The target is ferrous iron transport protein A, from a Cloacimonadota bacterium.
Target sequence: MRNKPLNKGHQHNDNQHHHGQKTIHDLRNGESSEIKDILGGRQFINKAESLGIRKGVKITKVSSQMMHGPVTIKVGQTQIALGHRMANKIIVK
Starting nanobody, with residues numbered straight along the chain: QVQLQESGGGLVQAGGSLRLSCAASRSSGGLLEWNWYRQPPGMQRELVATIADDGTTNYADSVKGRFTISRDRARNTVYLQMNSLKPEDTGVYYCNALFYFPELDVDVLYWGQGTQVTVSS

Predicted starting complex, target first:
């Protein structure tokens, strides 16, 4: 069997948000959902909330020609482009 | 939350002029660019003019030479000077503004509510 060893040496950075939790990455373009949880510390969550990103808020995944980032969402009339790290912290129903 | 408020729309005769304004509420984010869009009756919203933070402007071909976008940084306001207006310029005019919030590393695009421009023949 021609196997290279798997890179097992970096167990310290396990990605715990993948264990059964749906993130905004899992939404299709045009799909709406409700924010279930926001992962992170108090200051990060407070800043997200100042932009309208909080538990119970309805969001819609959209495509945007003028914004850059792997994920763009619409919250009310506002569009927000999120990087991978931020997008991984937003848990949806 | 940033709020954008357009003003300056109205009814004008063909060949006339209007100046639109769009003021942004106070924000901790960094402004990257302003845009003007319009939505003609029964049509999709279309880009009219852009001004980037470095002052670079771009215009739709249909308005080049007639419209001028400008801004006042101190007042957080963008303007659209519209000259030589045609009935085809009729529509709802919207501003939007792209902001960057470094603490979250996100871009946020805010839209105004729109102002009606009607050009009669």
């Amino acid at each position: 069997m021609r196997n290279k060893p798997l890179n097992k040496g970096h167990q310290h950075n396990d990605n715990q948000h993948h264990h059964g939790q749906k993130t905004i990455h899992d939404l299709r373009n045009g799909e709406s959902s409700e924010i279930k949880d926001i992962l992170g510390g108090r200051q990060f969550i407070n800043k997200a909330e100042s932009l309208g990103i909080r538990k119970g808020v309805k969001i819609t995944k959209v495509s945007s020609q003028m914004m850059h980032g792997p994920v763009t969402i619409k919250v009310g009339q506002t569009q927000i482009a999120l990087g991978h790290r931020m997008a991984n912290k937003i848990i949806v129903k | 939350q940033v709020q954008l408020q357009e003003s300056g729309g109205g009814l004008v005769q063909a060949g006339g002029s209007l100046r639109l304004s769009c003021a942004a509420s106070r924000s901790s984010g960094g402004l990257l660019e302003w845009n003007w869009y319009r939505q003609p009756p029964g049509m999709q919203r279309e880009l009219v003019a852009t001004i980037a933070d470095d002052g670079t402007t771009n215009y739709a071909d249909s308005v080049k030479g007639r419209f001028t976008i400008s801004r006042d940084r101190a007042r957080n306001t963008v303007y659209l000077q519209m000259n030589s207006l045609k009935p085809e310029d009729t529509g709802v005019y919207y501003c939007n503004a792209l902001f960057y919030f470094p603490e979250l590393d996100v871009d946020v695009l805010y839209w105004g509510q729109g102002t009606q421009v009607t050009v009669s023949s």
Every pose and every binding outcome here is computed from predicted structures, and nothing has been measured.

Let's begin with two changes in CDR3, the nanobody's third binding loop: E103D and V106Y. Predicted affinity falls sharply, so the starting design remains the incumbent. There, binder E103 packs on target K47 and forms a salt bridge with it, while binder V106 sits against target I80, L82 and M86. With both changes in place, the model no longer settles on a pose it trusts. Tyrosine is much larger than valine and may not fit that greasy spot, but aspartate's shorter reach could matter too, and the pair can't be separated.

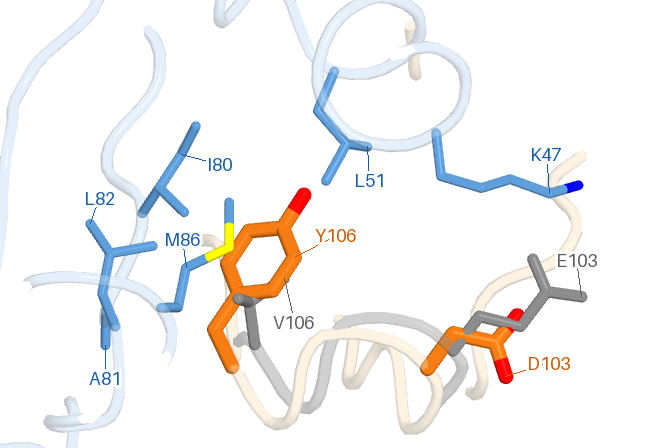
E103D and V106Y laid onto the earlier design's pose, with the old side chains gray, the new ones orange and target residues, including K47, I80, L82 and M86, blue. In every panel, a dashed line is a polar contact in that particular model; the text goes by what most predictions agree on, which may be fewer bonds.

The next variant also carries two CDR3 changes, D105S and L109I. Predicted affinity falls, and the incumbent stays. Binder D105 only grazes target G83, but binder L109 does more: its side chain packs on target M66, M67 and Q79, and its backbone pairs with the backbone of Q79. Neither new residue has a reliable pose. Isoleucine is as greasy as leucine but shaped differently, which may disturb the packing; the loss of D105 may also contribute.

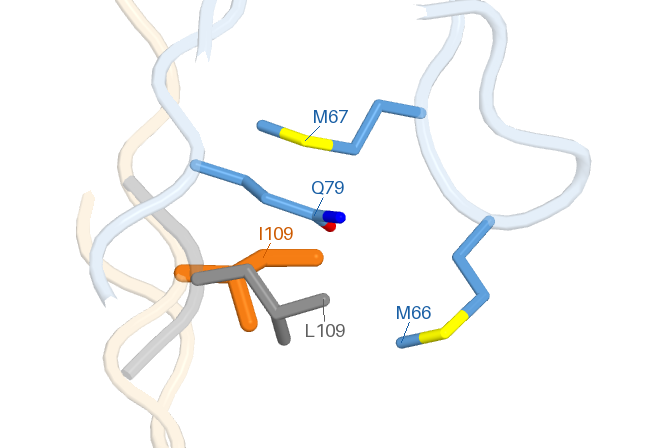
L109I beside target M66, M67 and Q79.

Now V106T, on its own. Predicted affinity holds level, so the incumbent is kept. Valine's contacts with target I80 and M86 go, leaving threonine packed on L82 alone. Elsewhere, binder Q1 gains a backbone hydrogen bond with target S50, and binder V108 comes to rest on target L51. Threonine is close to valine in size, though more polar, and that similarity probably helps it pass here.

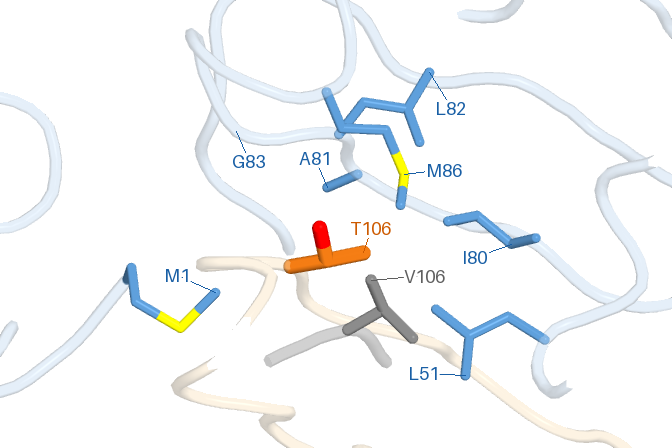
V106T near target I80, L82 and M86.

We move to CDR1, the first binding loop, for N35D. Predicted affinity drops a long way, and the incumbent doesn't move. Binder N35 makes just a light contact with target M66, and the aspartate has no trustworthy pose at all. The two side chains are nearly the same size, so the likeliest problem is the new negative charge beside a greasy methionine.

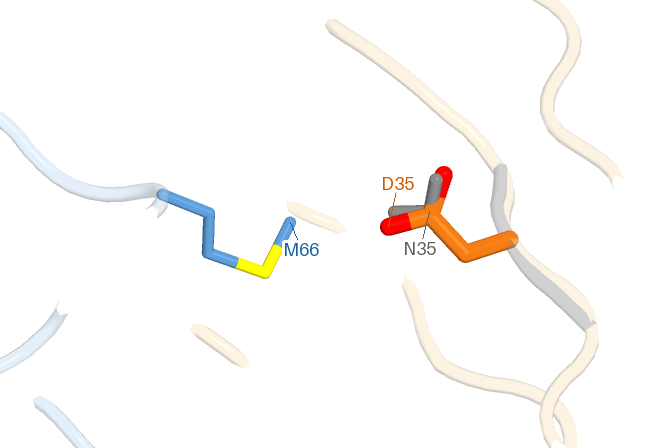
N35D laid onto the earlier design's pose, near target M66.

Back in CDR3, the change is E103Y. Predicted affinity rises, and this variant becomes the incumbent. What does the tyrosine give up? The salt bridge with target K47. What does it keep? The packing on that same lysine. Binder Q1 also gains a backbone hydrogen bond with target S50. A broad aromatic ring can lie well against a lysine's long carbon chain, and here that may be worth more than the paired charges.

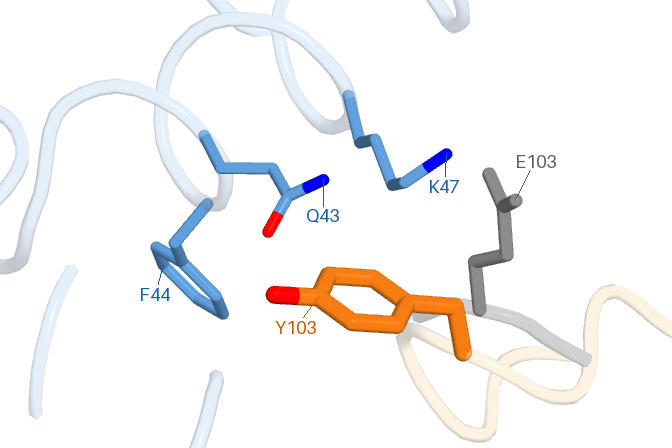
E103Y with target Q43, F44 and K47.

From the new incumbent, one variant combines N35I in CDR1 with L98F in CDR3. Predicted affinity falls, and the change is not carried forward. I35 still touches target M66 only lightly. F98 keeps leucine's packing on target M67 and adds R2, yet binder L109 loses its hold on M66. The larger ring at 98 may push its surroundings out of place, but with two changes made together, that remains a guess.

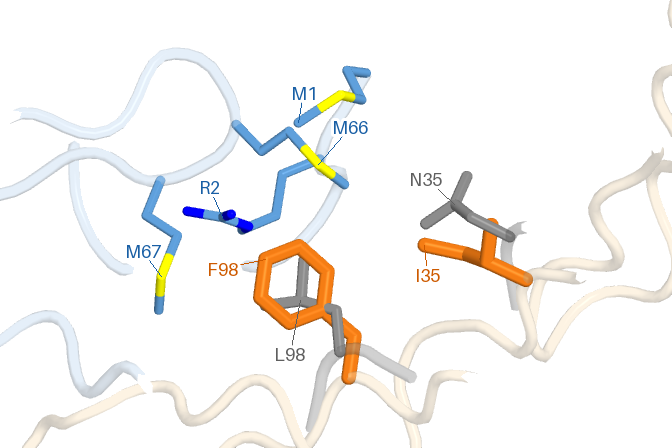
L98F and N35I near target R2, M66 and M67.

Next come N35V and L104F together. Predicted affinity falls sharply, and the incumbent stands. Binder L104 is well buried: it packs on target F44, K47, L51 and M86. Neither V35 nor F104 gets a pose the model trusts. Phenylalanine is greasy enough for that pocket but bulkier than leucine, so crowding is a fair suspicion, with N35V as a possible accomplice.

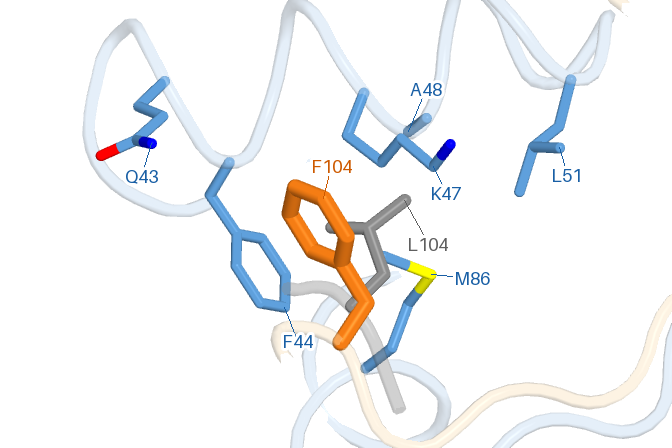
L104F among target F44, K47, L51 and M86.

The next variant changes two neighbors, D107Y and V108T. Predicted affinity falls, so both are dropped. In the incumbent, binder D107 forms salt bridges with target R2 and K4, and its backbone pairs with the backbone of A81. Y107 keeps the backbone pairing but loses both salt bridges. T108 still packs on target I80, as valine did, while binder L104 loses its contact with M86. Which of the two changes does the damage, the contacts don't say.

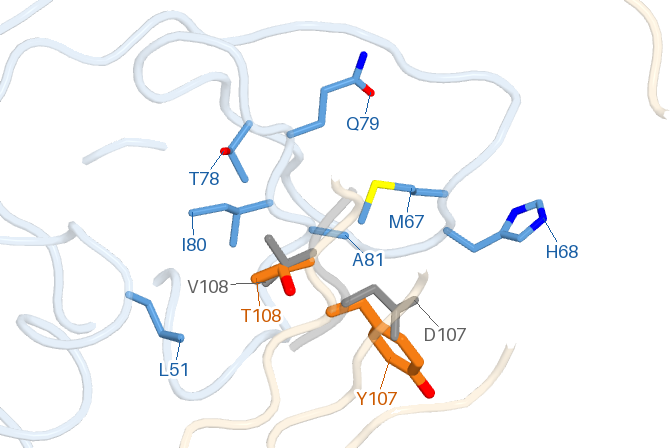
D107Y and V108T near target I80 and A81.

Position 104 comes up again, with L104N alongside N35Q. Predicted affinity falls sharply, and the incumbent remains. Leucine's packing on target F44, K47, L51 and M86 has no dependable replacement, and Q35 has no dependable pose either. Asparagine is polar, so it is probably a poor match for this largely greasy pocket, though N35Q may share the blame.

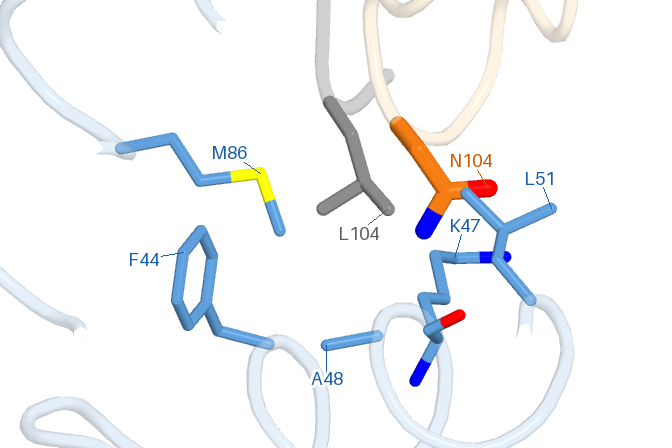
L104N laid onto the earlier design's pose, among target F44, K47, L51 and M86.

The same two positions change once more, this time to N35G and L104M. Predicted affinity stays about where it was, and the incumbent is kept. M104 holds all of leucine's contacts and adds target A48, while binder Y103 gains a hydrogen bond to target Q43. G35 loses the light touch on M66. Methionine is greasy and close to leucine in size, which probably explains why the pocket accepts it.

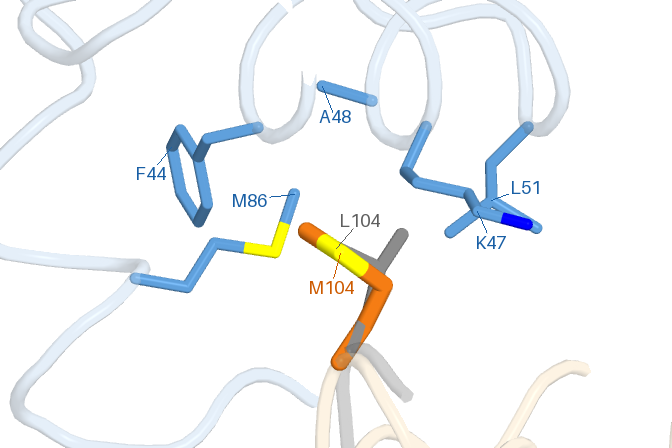
L104M with target F44, K47, A48, L51 and M86.

Now D107K, a reversal of charge in CDR3. Predicted affinity rises, and the variant becomes the incumbent. That's surprising on paper: the salt bridges with target R2 and K4 disappear, and lysine carries the same charge as those two residues. The backbone pairing with target A81 survives, and binder L104 now reaches A48 as well. These contacts don't really account for the gain, and it's better to say so than to invent a reason.

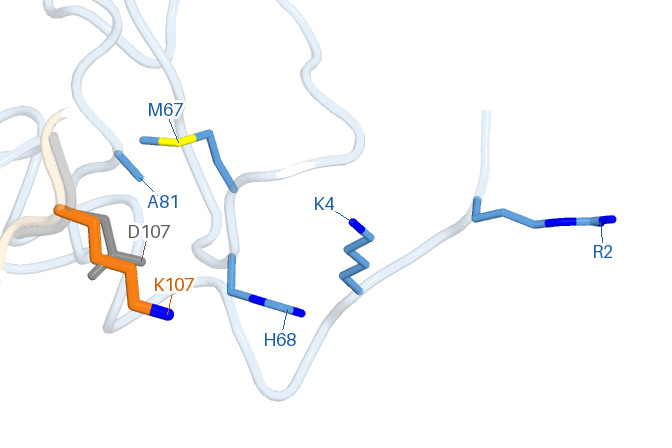
D107K near target R2, K4 and A81.

Another CDR3 pair follows, N96Y and V106F. Predicted affinity falls sharply, and the incumbent holds its place. Binder N96 had only a faint contact with target M66, while V106 was packing on L82 and M86. Neither replacement has a pose worth trusting. Both new side chains are large aromatics, so crowding is plausible, but the variant can't tell us at which position.

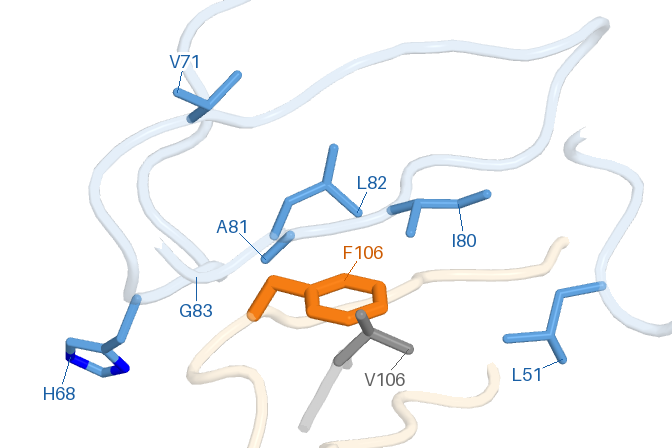
V106F laid onto the earlier design's pose, near target I80, A81 and L82.

L109G is a single change, and a revealing one. Predicted affinity falls, leaving the incumbent in place. The backbone pairing with target Q79 is still there; what vanishes is the packing on M66, M67 and Q79. Glycine has no side chain to offer, so the loss suggests that leucine's greasy bulk matters here, beyond the backbone bond.

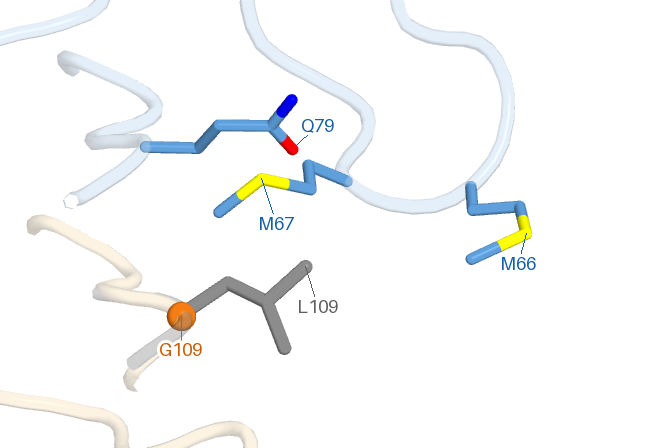
L109G beside target M66, M67 and Q79.

The next variant joins W34M in CDR1 with F101Y in CDR3. Predicted affinity rises, and both changes enter the incumbent. The contacts barely register it: position 34 has no steady contact with the target before or after, and Y101 packs on target L51 just as F101 did. So the contacts leave the gain unexplained, and the credit can't be divided between the two.

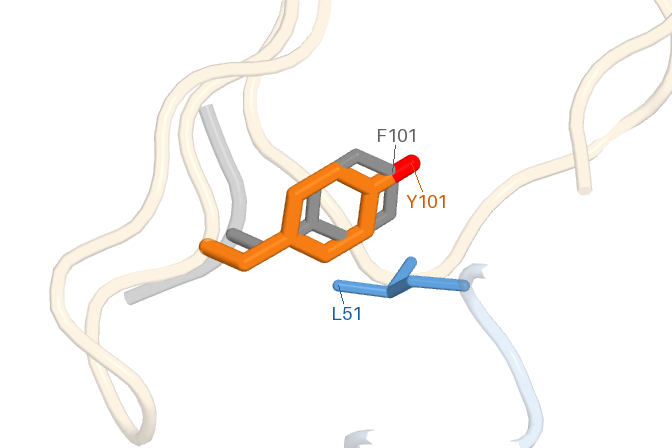
F101Y against target L51.

With lysine now at 107, K107R swaps one positive side chain for another. Predicted affinity is essentially unchanged, so lysine stays in the incumbent. The arginine keeps the backbone pairing with target A81 and adds packing on H68. Since the charge is the same, a similar result is reasonable, and the extra contact brings no visible benefit.

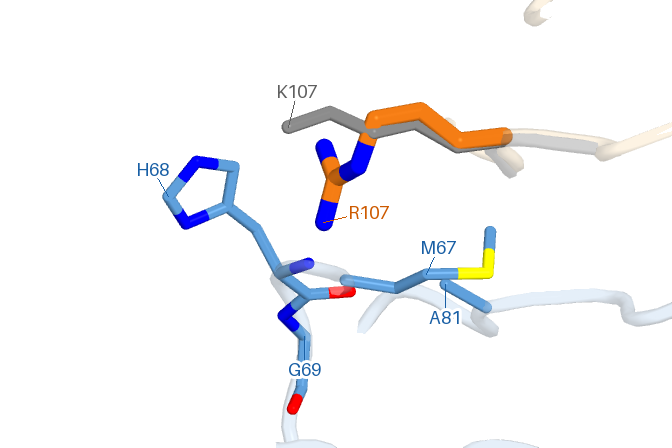
K107R near target H68 and A81.

L98M tests another greasy swap in CDR3. Predicted affinity again stays level, and the incumbent is unchanged. Leucine packs on target M67; methionine packs there too and reaches M66 as well. The two side chains are alike in size and greasiness, so it makes sense that the model hardly distinguishes them.

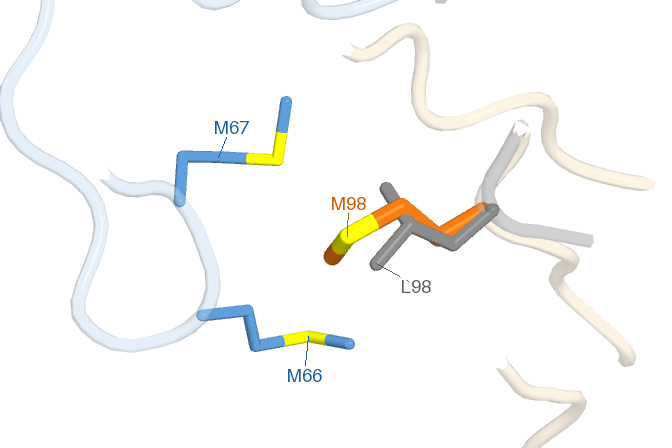
L98M with target M66 and M67.

We return to the buried position with L104I, alone this time. Predicted affinity falls, and leucine stays. Isoleucine keeps target F44, K47, A48 and L51 but loses M86. There are gains elsewhere: binder S28 makes a hydrogen bond to target K47, and binder D105 packs on G83. They don't rescue the variant. Isoleucine is equally greasy but branches differently, so shape probably matters in this pocket as well as greasiness.

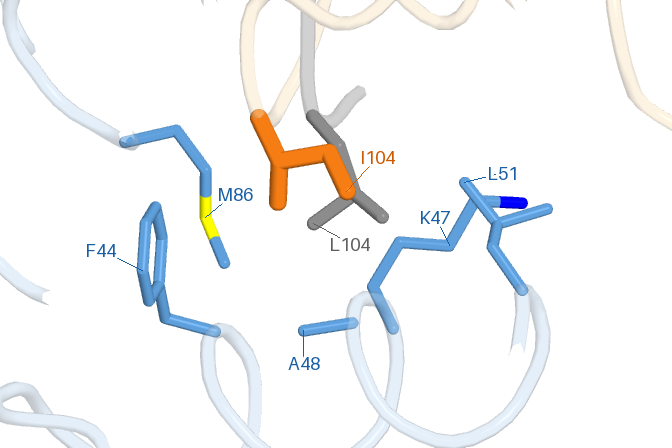
L104I among target F44, K47, A48, L51 and M86.

N35D gets a second hearing, now on the improved background. Predicted affinity falls, and the incumbent keeps its asparagine. D35 has no steady contact with target M66, and binder L98 loses its packing on M67. A negative charge close to these greasy methionines again looks like the simplest explanation.

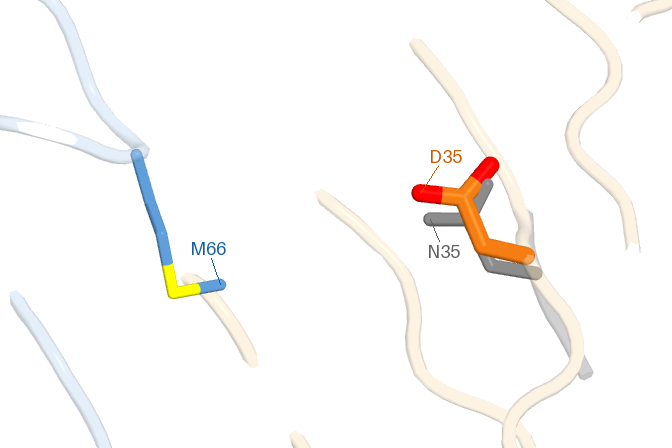
N35D near target M66.

That leaves the incumbent as the overall best, with W34M, F101Y, E103Y and D107K on board. Its predicted affinity is far above the starting design's, and its modelled interface is moderately confident.
Final design: QVQLQESGGGLVQAGGSLRLSCAASRSSGGLLEMNWYRQPPGMQRELVATIADDGTTNYADSVKGRFTISRDRARNTVYLQMNSLKPEDTGVYYCNALFYYPYLDVKVLYWGQGTQVTVSS

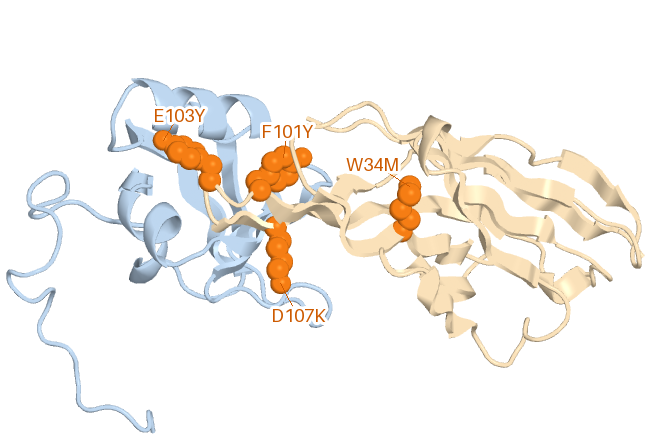
The whole final complex, with the target pale blue, the binder pale orange and the side chains that differ from the start shown as orange spheres.

So what does this target want from a binder? The predictions favor a CDR3 that does most of the work, laying greasy side chains over the target's helices and running its backbone along the strand residues Q79 to G83.

Binder position 104 is the anchor, in the pocket formed by target F44, K47, A48, L51 and M86. It needs a flexible, greasy side chain: leucine is best supported, and methionine holds level alongside N35G. Isoleucine loses on its own. Phenylalanine and asparagine also lose, though each came with a second change. Next door, position 103 favors tyrosine over glutamate, packed on target K47.

Position 109 wants leucine against target M66, M67 and Q79. Removing the side chain costs predicted affinity even with the backbone bond intact. Position 98 accepts leucine or methionine near M67. Position 106 suits something compact, valine or threonine, near L82; tyrosine and phenylalanine both did badly there, but always in company.

At 107, lysine beats aspartate and arginine matches lysine, for reasons the contacts don't reveal. Tyrosine at 101 packs on target L51, but its benefit is tied up with W34M.

As for what to avoid, the clearest warning is a negative charge at position 35, beside target M66, which lowers predicted affinity on two different backgrounds. Beyond that, be wary of polar side chains in the 104 pocket and of extra bulk at 104 or 106, remembering that those cases were never tested alone.